Interviewer: The target is an F5/8 type C domain-containing protein from Sporadotrichida, possibly just one domain of it: MEVKCATSFDERFDPNNVLNKDSKKFWVTTGLYPHELLIDLGGTKPINEIKFISTGARKIVIEGCKTTNASEFKKVGESKELMNKTGIQNETVRLTDAAPYCLIKFTIQEGWDDFTSVHNIDFN

The starting binder is a 125-residue nanobody: QVQLVETGGGLVQAGGSLRLSCAASGRSLGLLVMAWFRQAPGTEREFVALIDLLTRTHYADSVKGRFVISRDNDKNMAYLQMNSLKSEDTAIYYCGAIDGSYRSYLVKPSDYDYWGQGTQVTVSS

Structure prediction before any mutation:
């Protein structure tokens, strides 16, 4: 699995950190919403739900693409409004179309603060 | 390896339009950042436009509002629609590509790994 594209980049907060289970590593967004990650699953992977760990996020949208040419992304899930609490958001989004996918687009559509962080994204 | 071939160049009167095409072969362009550059005689190759994997676009100031970059991943094509052409737009236009990027501002020729051979655009007054 690899992050192929992200809307913001800082070497200290590499977008690929979201695929690492090390809780000390994370991605921090910059700029205007939405903030997006394009994730290559490294082949076709059956996905029923996505779990993520974040801070400052308000709404997450999940899109999936079943082809490696990135020709068509369809919305396959979204979070409810995430709680604005001190500390870590630990959330699960069940896909409305559970299926095998090649690519996932993870979008922070809205946030509570000027920036957000994403510490992990797990695909089940 | 990806091979890029530009078509659609030619002679056009000032104020006219042309559409350039960039055909990719060898692999899908769906996970590539695609860009157009141009080079007039006696100048350096200069950035025109790019489109990234998230379909975001960036344009050189000199072409903003007149040129539109797009892609069709199913046809393995990238395009540059050029409107309101000026004599200053006369150049060889090159299609460039690179594997995905975290950065959306890839405006140097050295940022790109793959290039086409170019297509001539000549704008007469």
């Amino acid at each position: 699995m690899e992050v192929k594209c992200a809307t913001s980049f800082d070497e200290r907060f590499d977008p690929n950190n979201v695929l690492n289970k090390d809780s000390k590593k994370f991605w921090v967004t910059t700029g205007l919403y939405p903030h997006e990650l394009l994730i290559d699953l490294g082949g076709t992977k059956p996905i029923n739900e996505i779990k993520f760990i974040s801070t400052g996020a308000r709404k997450i949208v999940i899109e999936g693409c079943k082809t490696t040419n990135a020709s068509e992304f369809k919305k396959v899930g979204e979070s409810k409004e995430l709680m604005n609490k001190t500390g870590i958001q630990n959330e699960t989004v069940r896909l409305t179309d559970a299926a095998p996918y090649c690519l996932i687009k993870f979008t922070i559509q809205e946030g509570w603060d000027d920036f957000t962080s994403v510490h992990n994204i797990d695909f089940n | 390896q990806v091979q890029l071939v530009e078509t659609g160049g030619g002679l056009v009167q000032a104020g006219g339009s042309l559409r350039l095409s960039c055909a990719a072969s060898g692999r899908s362009l769906g996970l590539l950042v695609m860009a157009w550059f141009r080079q007039a005689p006696g100048t350096e190759r200069e950035f025109v436009a790019l489109i990234d994997l998230l379909t975001r676009t960036h344009y050189a100031d000199s072409v903003k509002g007149r040129f539109v970059i797009s892609r069709d991943n199913d046809k393995n094509m990238a395009y540059l629609q050029m409107n309101s052409l000026k004599s200053e737009d006369t150049a060889i236009y090159y299609c460039g590509a690179i594997d995905g990027s975290y950065r959306s501002y890839l405006v140097k020729p050295s940022d790109y790994d793959y290039w086409g051979q170019g297509t001539q655009v000549t704008v007469s007054s």

Where do they meet?

Designer: On the target's strands around V3 to A6, E36 to L38 and L103 to K105, plus nearby loops and a helical turn at P15 and N16. The binder's CDR2 covers C5, CDR3 lies by V3 and F9, and CDR1 and the framework meet N69 to S71. Numbering is sequential along each chain. Every structure and outcome here is a prediction, with no measured affinity behind it.

Interviewer: Take L53P+R103G. What do those binder residues touch beforehand?

Designer: L53 in CDR2 rests against the target's K4, C5 and L38, and R103 in CDR3 against F9. The pair ranks better and becomes the working design. P53 keeps only C5 and G103 just grazes F9, but the binder's L54 gains L38 and its D99 forms a salt bridge with K4. Smaller residues may let the loops settle closer, though neither change can be credited alone.

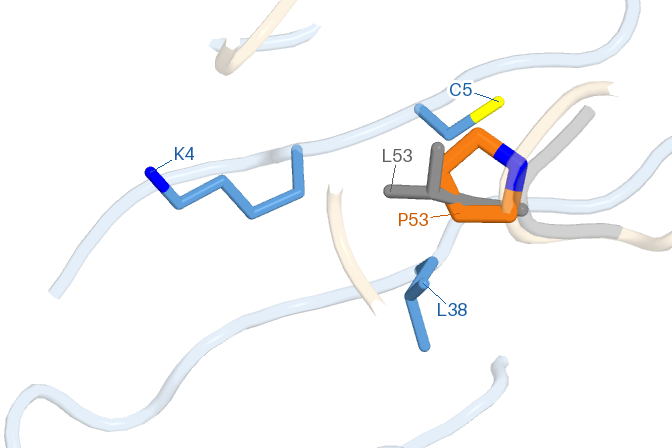
L53P beside target K4, C5 and L38, with the old side chain gray, the new one orange and target residues blue. Each close-up shows one of several predicted models, with close polar atoms joined by dashes; the description keeps to bonds found in a majority of the models.

Interviewer: What about P53A+R56K+Y102R?

Designer: P53 touches the target's C5, and R56, also in CDR2, touches T7. Y102 in CDR3 covers V3, C5, A6, D14 and P15, hydrogen bonding to D14 and N16. The prediction is essentially level, so the working design stays. A53 retains C5, K56 pairs with the target's E36, and R102 only brushes F9. Gains and losses might cancel, or each might be small.

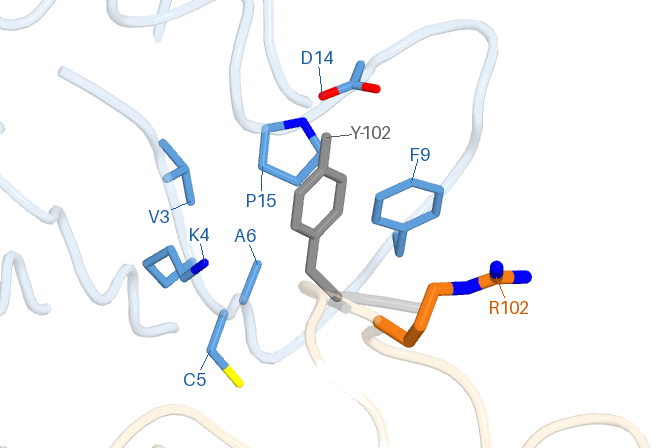
Y102R with target V3, C5, F9 and P15.

Interviewer: And P53M+Y102W at two of those positions?

Designer: They replace the proline against C5 and that same tyrosine, and the design ranks far worse. M53 reaches K4, C5 and L38, while W102 lies against V3, A6, F9 and P15. The tyrosine's hydrogen bonds disappear, and the binder's L31 loses K4. The added bulk may prevent a close fit.

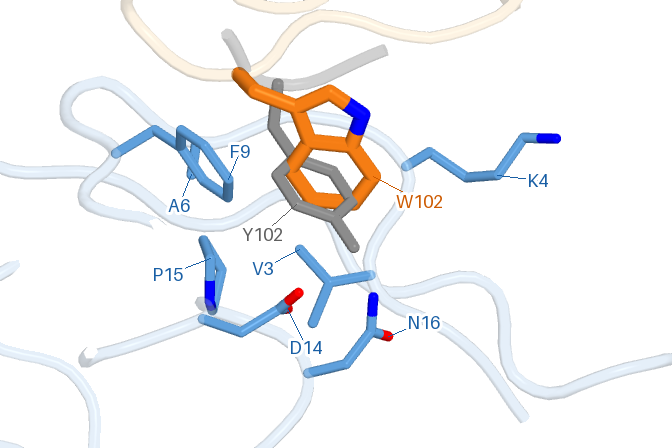
Y102W with target V3, A6, F9 and P15.

Interviewer: How does R56A+G103A fare?

Designer: R56 leans on the target's T7, and G103 is marginally in touch with F9. The predicted effect is negative. Neither alanine holds a lasting contact. Position 56 may need a longer side chain, or 103 may need glycine's flexibility.

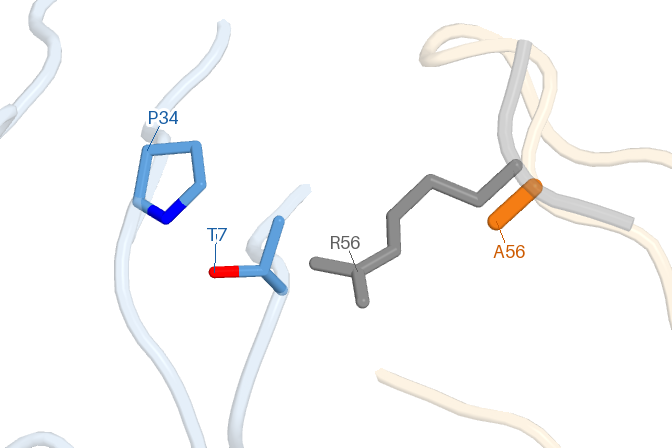
R56A near target T7 and P34.

Interviewer: What happens with V33T+D52N?

Designer: V33 in CDR1 has no stable contact, and D52 in CDR2 sits against the target's C5. This comes out ahead in the prediction and is now the working design. T33 stays off the target and N52 still meets C5, but the binder's L54 gains T7 and R56 forms a salt bridge with E36. Removing a negative charge may free R56 to pair with the target, although T33 could contribute too.

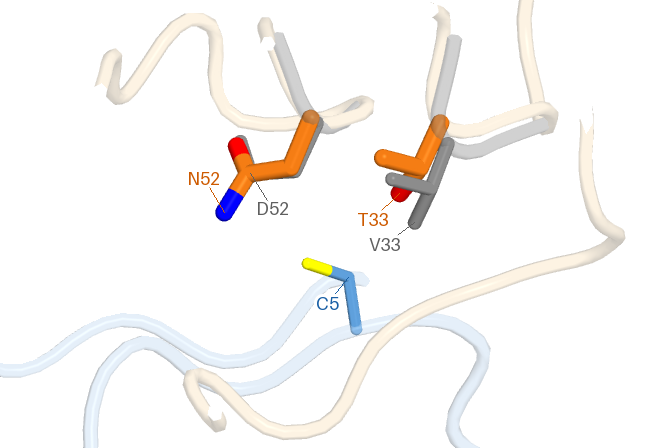
D52N and V33T with target C5.

Interviewer: Suppose Y102R is made by itself.

Designer: Here the tyrosine touches the target's V3, K4, C5, F9 and P15, with hydrogen bonds to N16 and the V3 backbone. Arginine ranks better and is carried forward. Yet it hardly meets F9. The binder's S101 gains C5, but L31 loses L38, L54 loses T7, and D99 approaches the like-charged E2. These contacts don't explain the improvement.

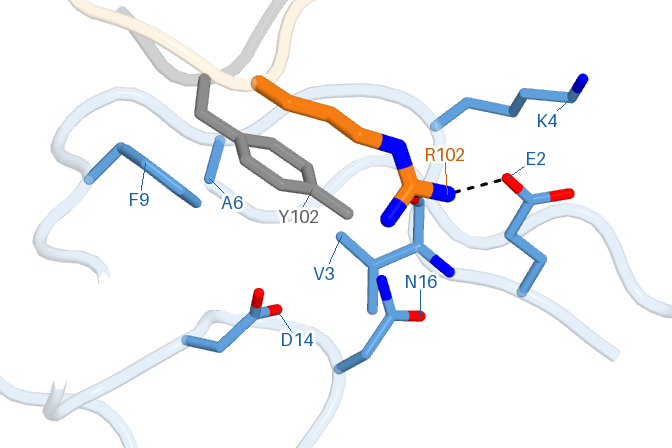
Y102R with target V3, K4, F9 and N16.

Interviewer: Staying in CDR3, what about D99W+S101Q?

Designer: D99 bridges to the target's K4 and lies near E2. S101 touches C5 and shares a backbone hydrogen bond with K4. The design comes out behind in the prediction. Q101 preserves that bond but loses C5, and W99 finds no regular partner. The binder's S28 moves from N69 to T68, and D74 loses its bond to N69. Giving up the salt bridge is one plausible cost.

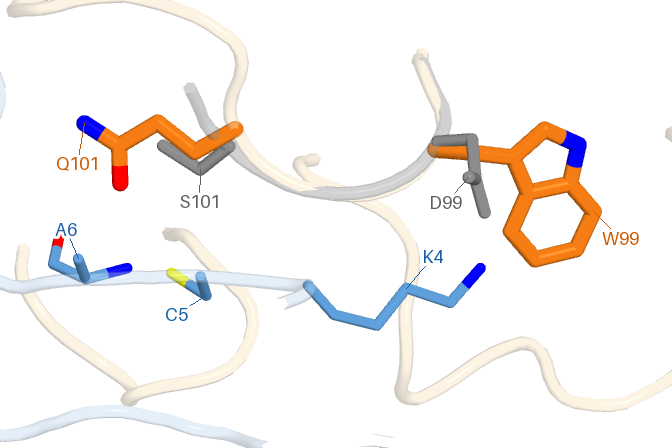
S101Q and D99W near target K4, C5 and A6.

Interviewer: And S28L+P53E+R56M?

Designer: S28 in CDR1 meets the target's N69, and P53 meets C5. R56 touches T7, hydrogen bonds to the P34 backbone and pairs with E36. The predicted effect is strongly negative, and the binder cannot be placed reliably. Methionine cannot form that salt bridge, and glutamate adds negative charge to a loop facing E36, so both are suspects.

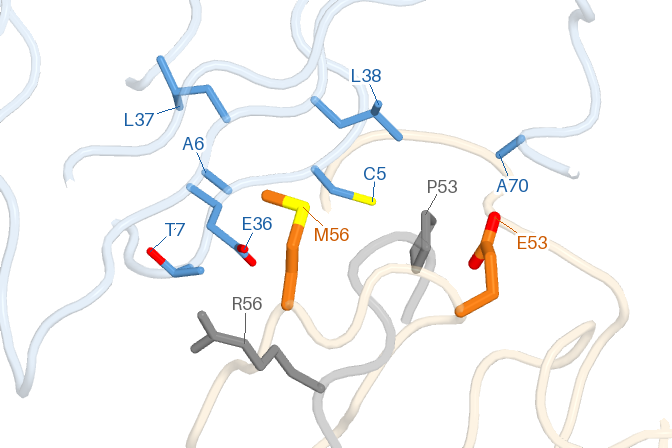
R56M and P53E with target C5, T7, E36 and L38.

Interviewer: How about P53T+L54Y+S101D?

Designer: P53 and S101 both touch the target's C5, with S101 also bonded to the K4 backbone. L54 in CDR2 nestles among C5, A6, E36, L38 and K105. This ranks much worse, with no trustworthy arrangement of the complex. Tyrosine may be too large for the leucine's niche, but the three changes cannot be separated.

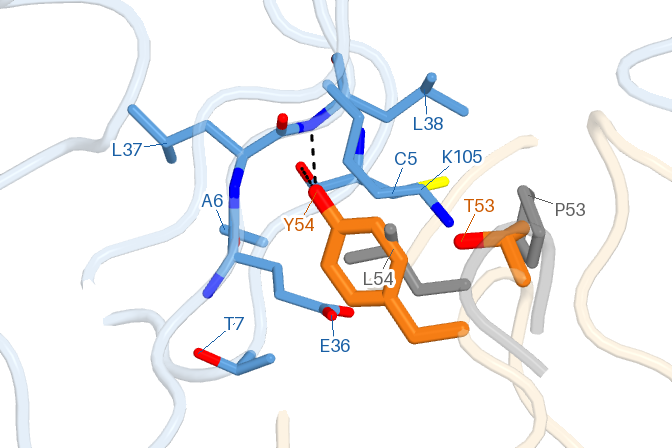
L54Y and P53T with target C5, A6, E36, L38 and K105.

Interviewer: What does G30R do in CDR1?

Designer: G30 only skims the target's N69 and A70. Arginine comes out far behind in the prediction. It contacts A70 and S71, and the binder picks up contacts with A6, T7 and A70 elsewhere. However, S28 loses N69, L31 loses K4 and L54 loses L38. A side chain here seems to disturb how the neighbouring residues sit.

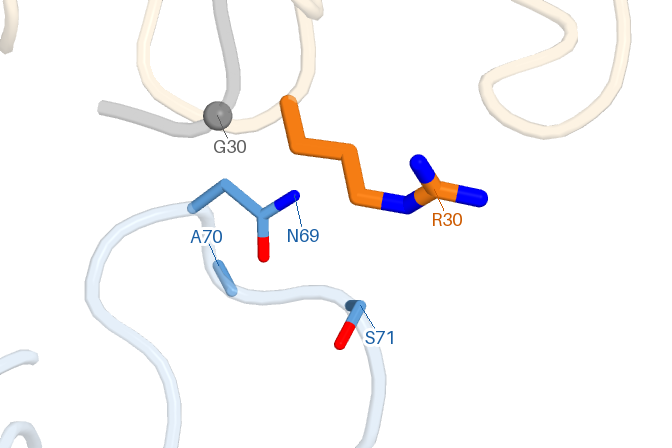
G30R with target N69, A70 and S71.

Interviewer: Consider T55D+S101P+L106P.

Designer: T55 in CDR2 and L106 in CDR3 have no persistent contacts, while S101 has its K4 backbone bond and touches C5. The predicted effect is positive, making this the working design. D55 and P106 remain off the target. P101 has no backbone NH to donate, and that bond goes, but its ring fits against V3, C5, F9 and P15. L54 regains T7 and D99 leaves E2, although D74 loses its bond to S71 and the binder's R27 nears the like-charged K4. Covering that nonpolar patch is a likely benefit, but proline 101 is not tested alone.

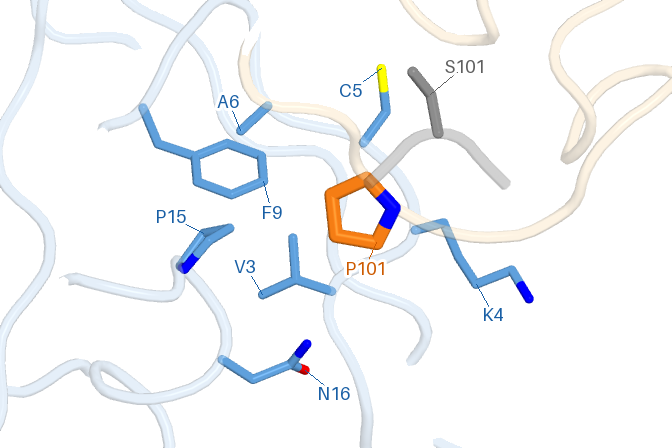
S101P with target V3, C5, F9 and P15.

Interviewer: What about D99E+G103V?

Designer: D99 holds the salt bridge to the target's K4, and G103 lightly brushes S8, F9 and E11. The design ranks far worse. The binder shifts, with E99 against I88 and V103 just reaching D113, while L31 loses K4 and L54 loses T7. Glutamate keeps the charge, so its extra length or valine's branched bulk may be responsible.

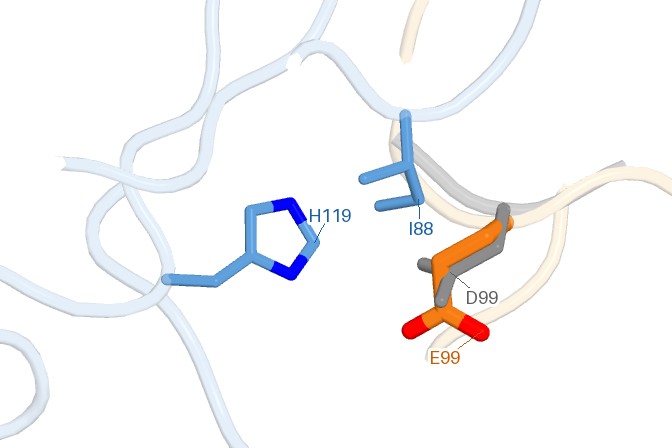
D99E with target I88 and H119, the two binders superimposed.

Interviewer: And R102Y, restoring the starting residue?

Designer: R102 makes only glancing contact with the target's A6 and F9. The predicted effect is very negative. The binder moves, putting Y102 against the target's T55, G87 and I88, and contacts with K4 and T7 are lost. P101 now covers much of the patch that tyrosine once used, so the two rings may compete for it.

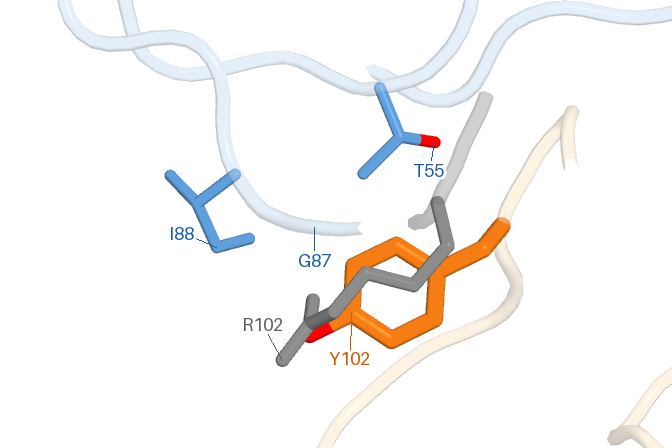
R102Y with target T55, G87 and I88, the two binders superimposed.

Interviewer: What of K108R?

Designer: K108 in CDR3 has no sustained contact with the target. The ranking is about unchanged, and the working design keeps lysine. Arginine also stays clear, as might be expected for a charge-preserving change outside the interface.

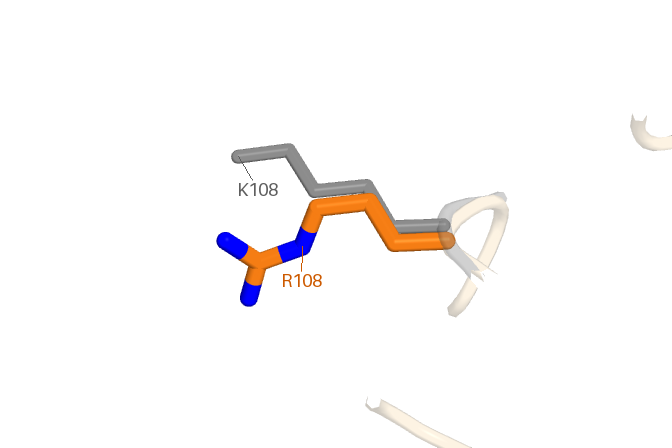
K108R, with no target residue close enough to draw.

Interviewer: How does M34I+R102Y compare?

Designer: M34 in CDR1 makes no regular contact, and R102 again just grazes A6 and F9. The pair comes out far behind in the prediction, without a dependable binding position. Tyrosine alone is already costly in this background. I34 doesn't rescue it, and its own effect is unclear.

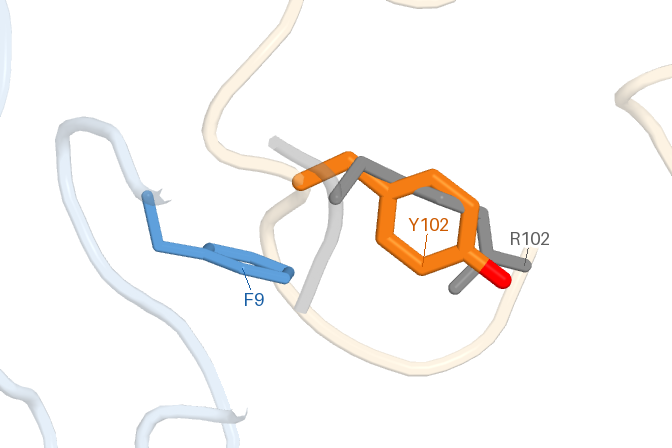
R102Y overlaid on the working design's pose, with target F9.

Interviewer: And G30N?

Designer: It replaces the glycine skirting the target's N69 and A70, and ranks much worse. The binder adopts a different pose, with a backbone hydrogen bond between N30 and the target's R12. Since arginine also fares badly here, the loop probably needs glycine's small size or backbone freedom.

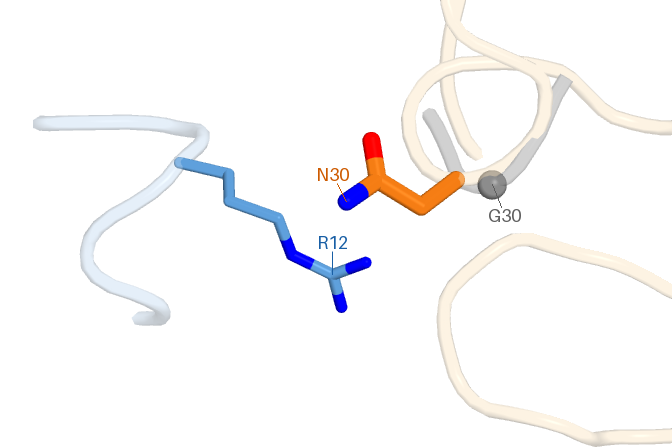
G30N with target R12, the two binders superimposed.

Interviewer: What happens with N52F+D99T?

Designer: N52 lies against the target's C5, and D99 pairs with K4. The predicted effect is sharply negative, and no binding mode is convincing. Phenylalanine may crowd C5, and threonine cannot supply the salt bridge. Either could account for it.

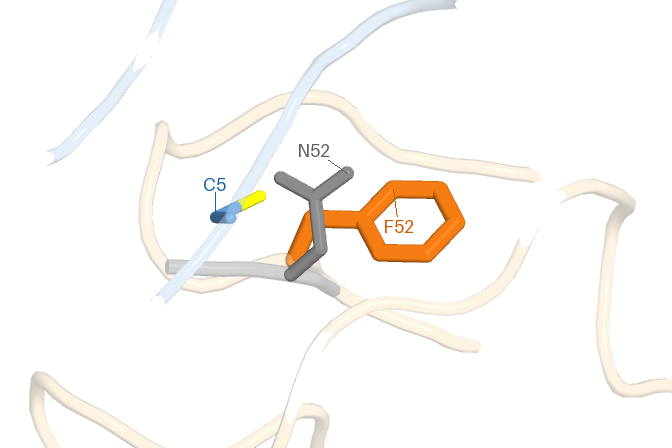
N52F beside target C5.

Interviewer: Which design is best overall?

Designer: The one carrying V33T+D52N+L53P+T55D+S101P+Y102R+R103G+L106P. It ranks far better than the start, with a confidently predicted interface: QVQLVETGGGLVQAGGSLRLSCAASGRSLGLLTMAWFRQAPGTEREFVALINPLDRTHYADSVKGRFVISRDNDKNMAYLQMNSLKSEDTAIYYCGAIDGPRGSYPVKPSDYDYWGQGTQVTVSS

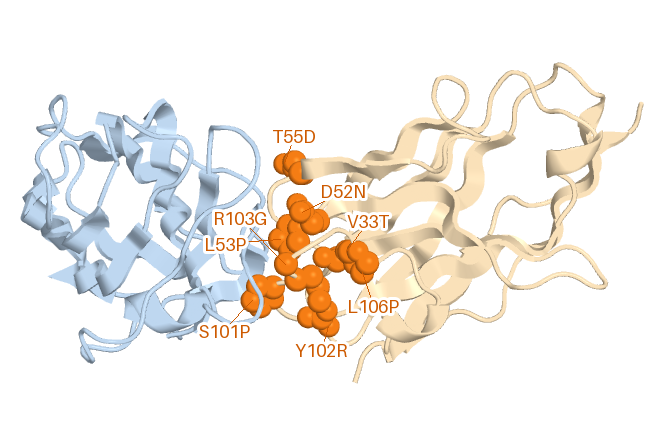
The final complex, with the target pale blue, the binder pale orange and the changed side chains as orange spheres.

Interviewer: So what does this target want from a binder?

Designer: The predictions favor compact residues around the target's C5: the binder's N52, P53 and P101, the last also covering V3, F9 and P15. They favor leucine at 54 between C5, L38 and K105, and at 31 against K4 and L103. Two salt bridges flank that packing, binder D99 to target K4 and binder R56 to target E36, where lysine can also pair. The binder's S28, N73 and D74 hold the N69 to S71 loop with small or polar side chains, though the framework pair is never varied.

The predictions also favor glycine at 30 and arginine at 102, despite their sparse contacts, and probably glycine at 103. Avoid arginine or asparagine at 30, and tyrosine at 102 beside P101. Be wary of bulk at 52 to 54 and of disturbing either salt bridge, although that evidence comes from combined changes. More contacts at one residue do not by themselves mean better predicted binding.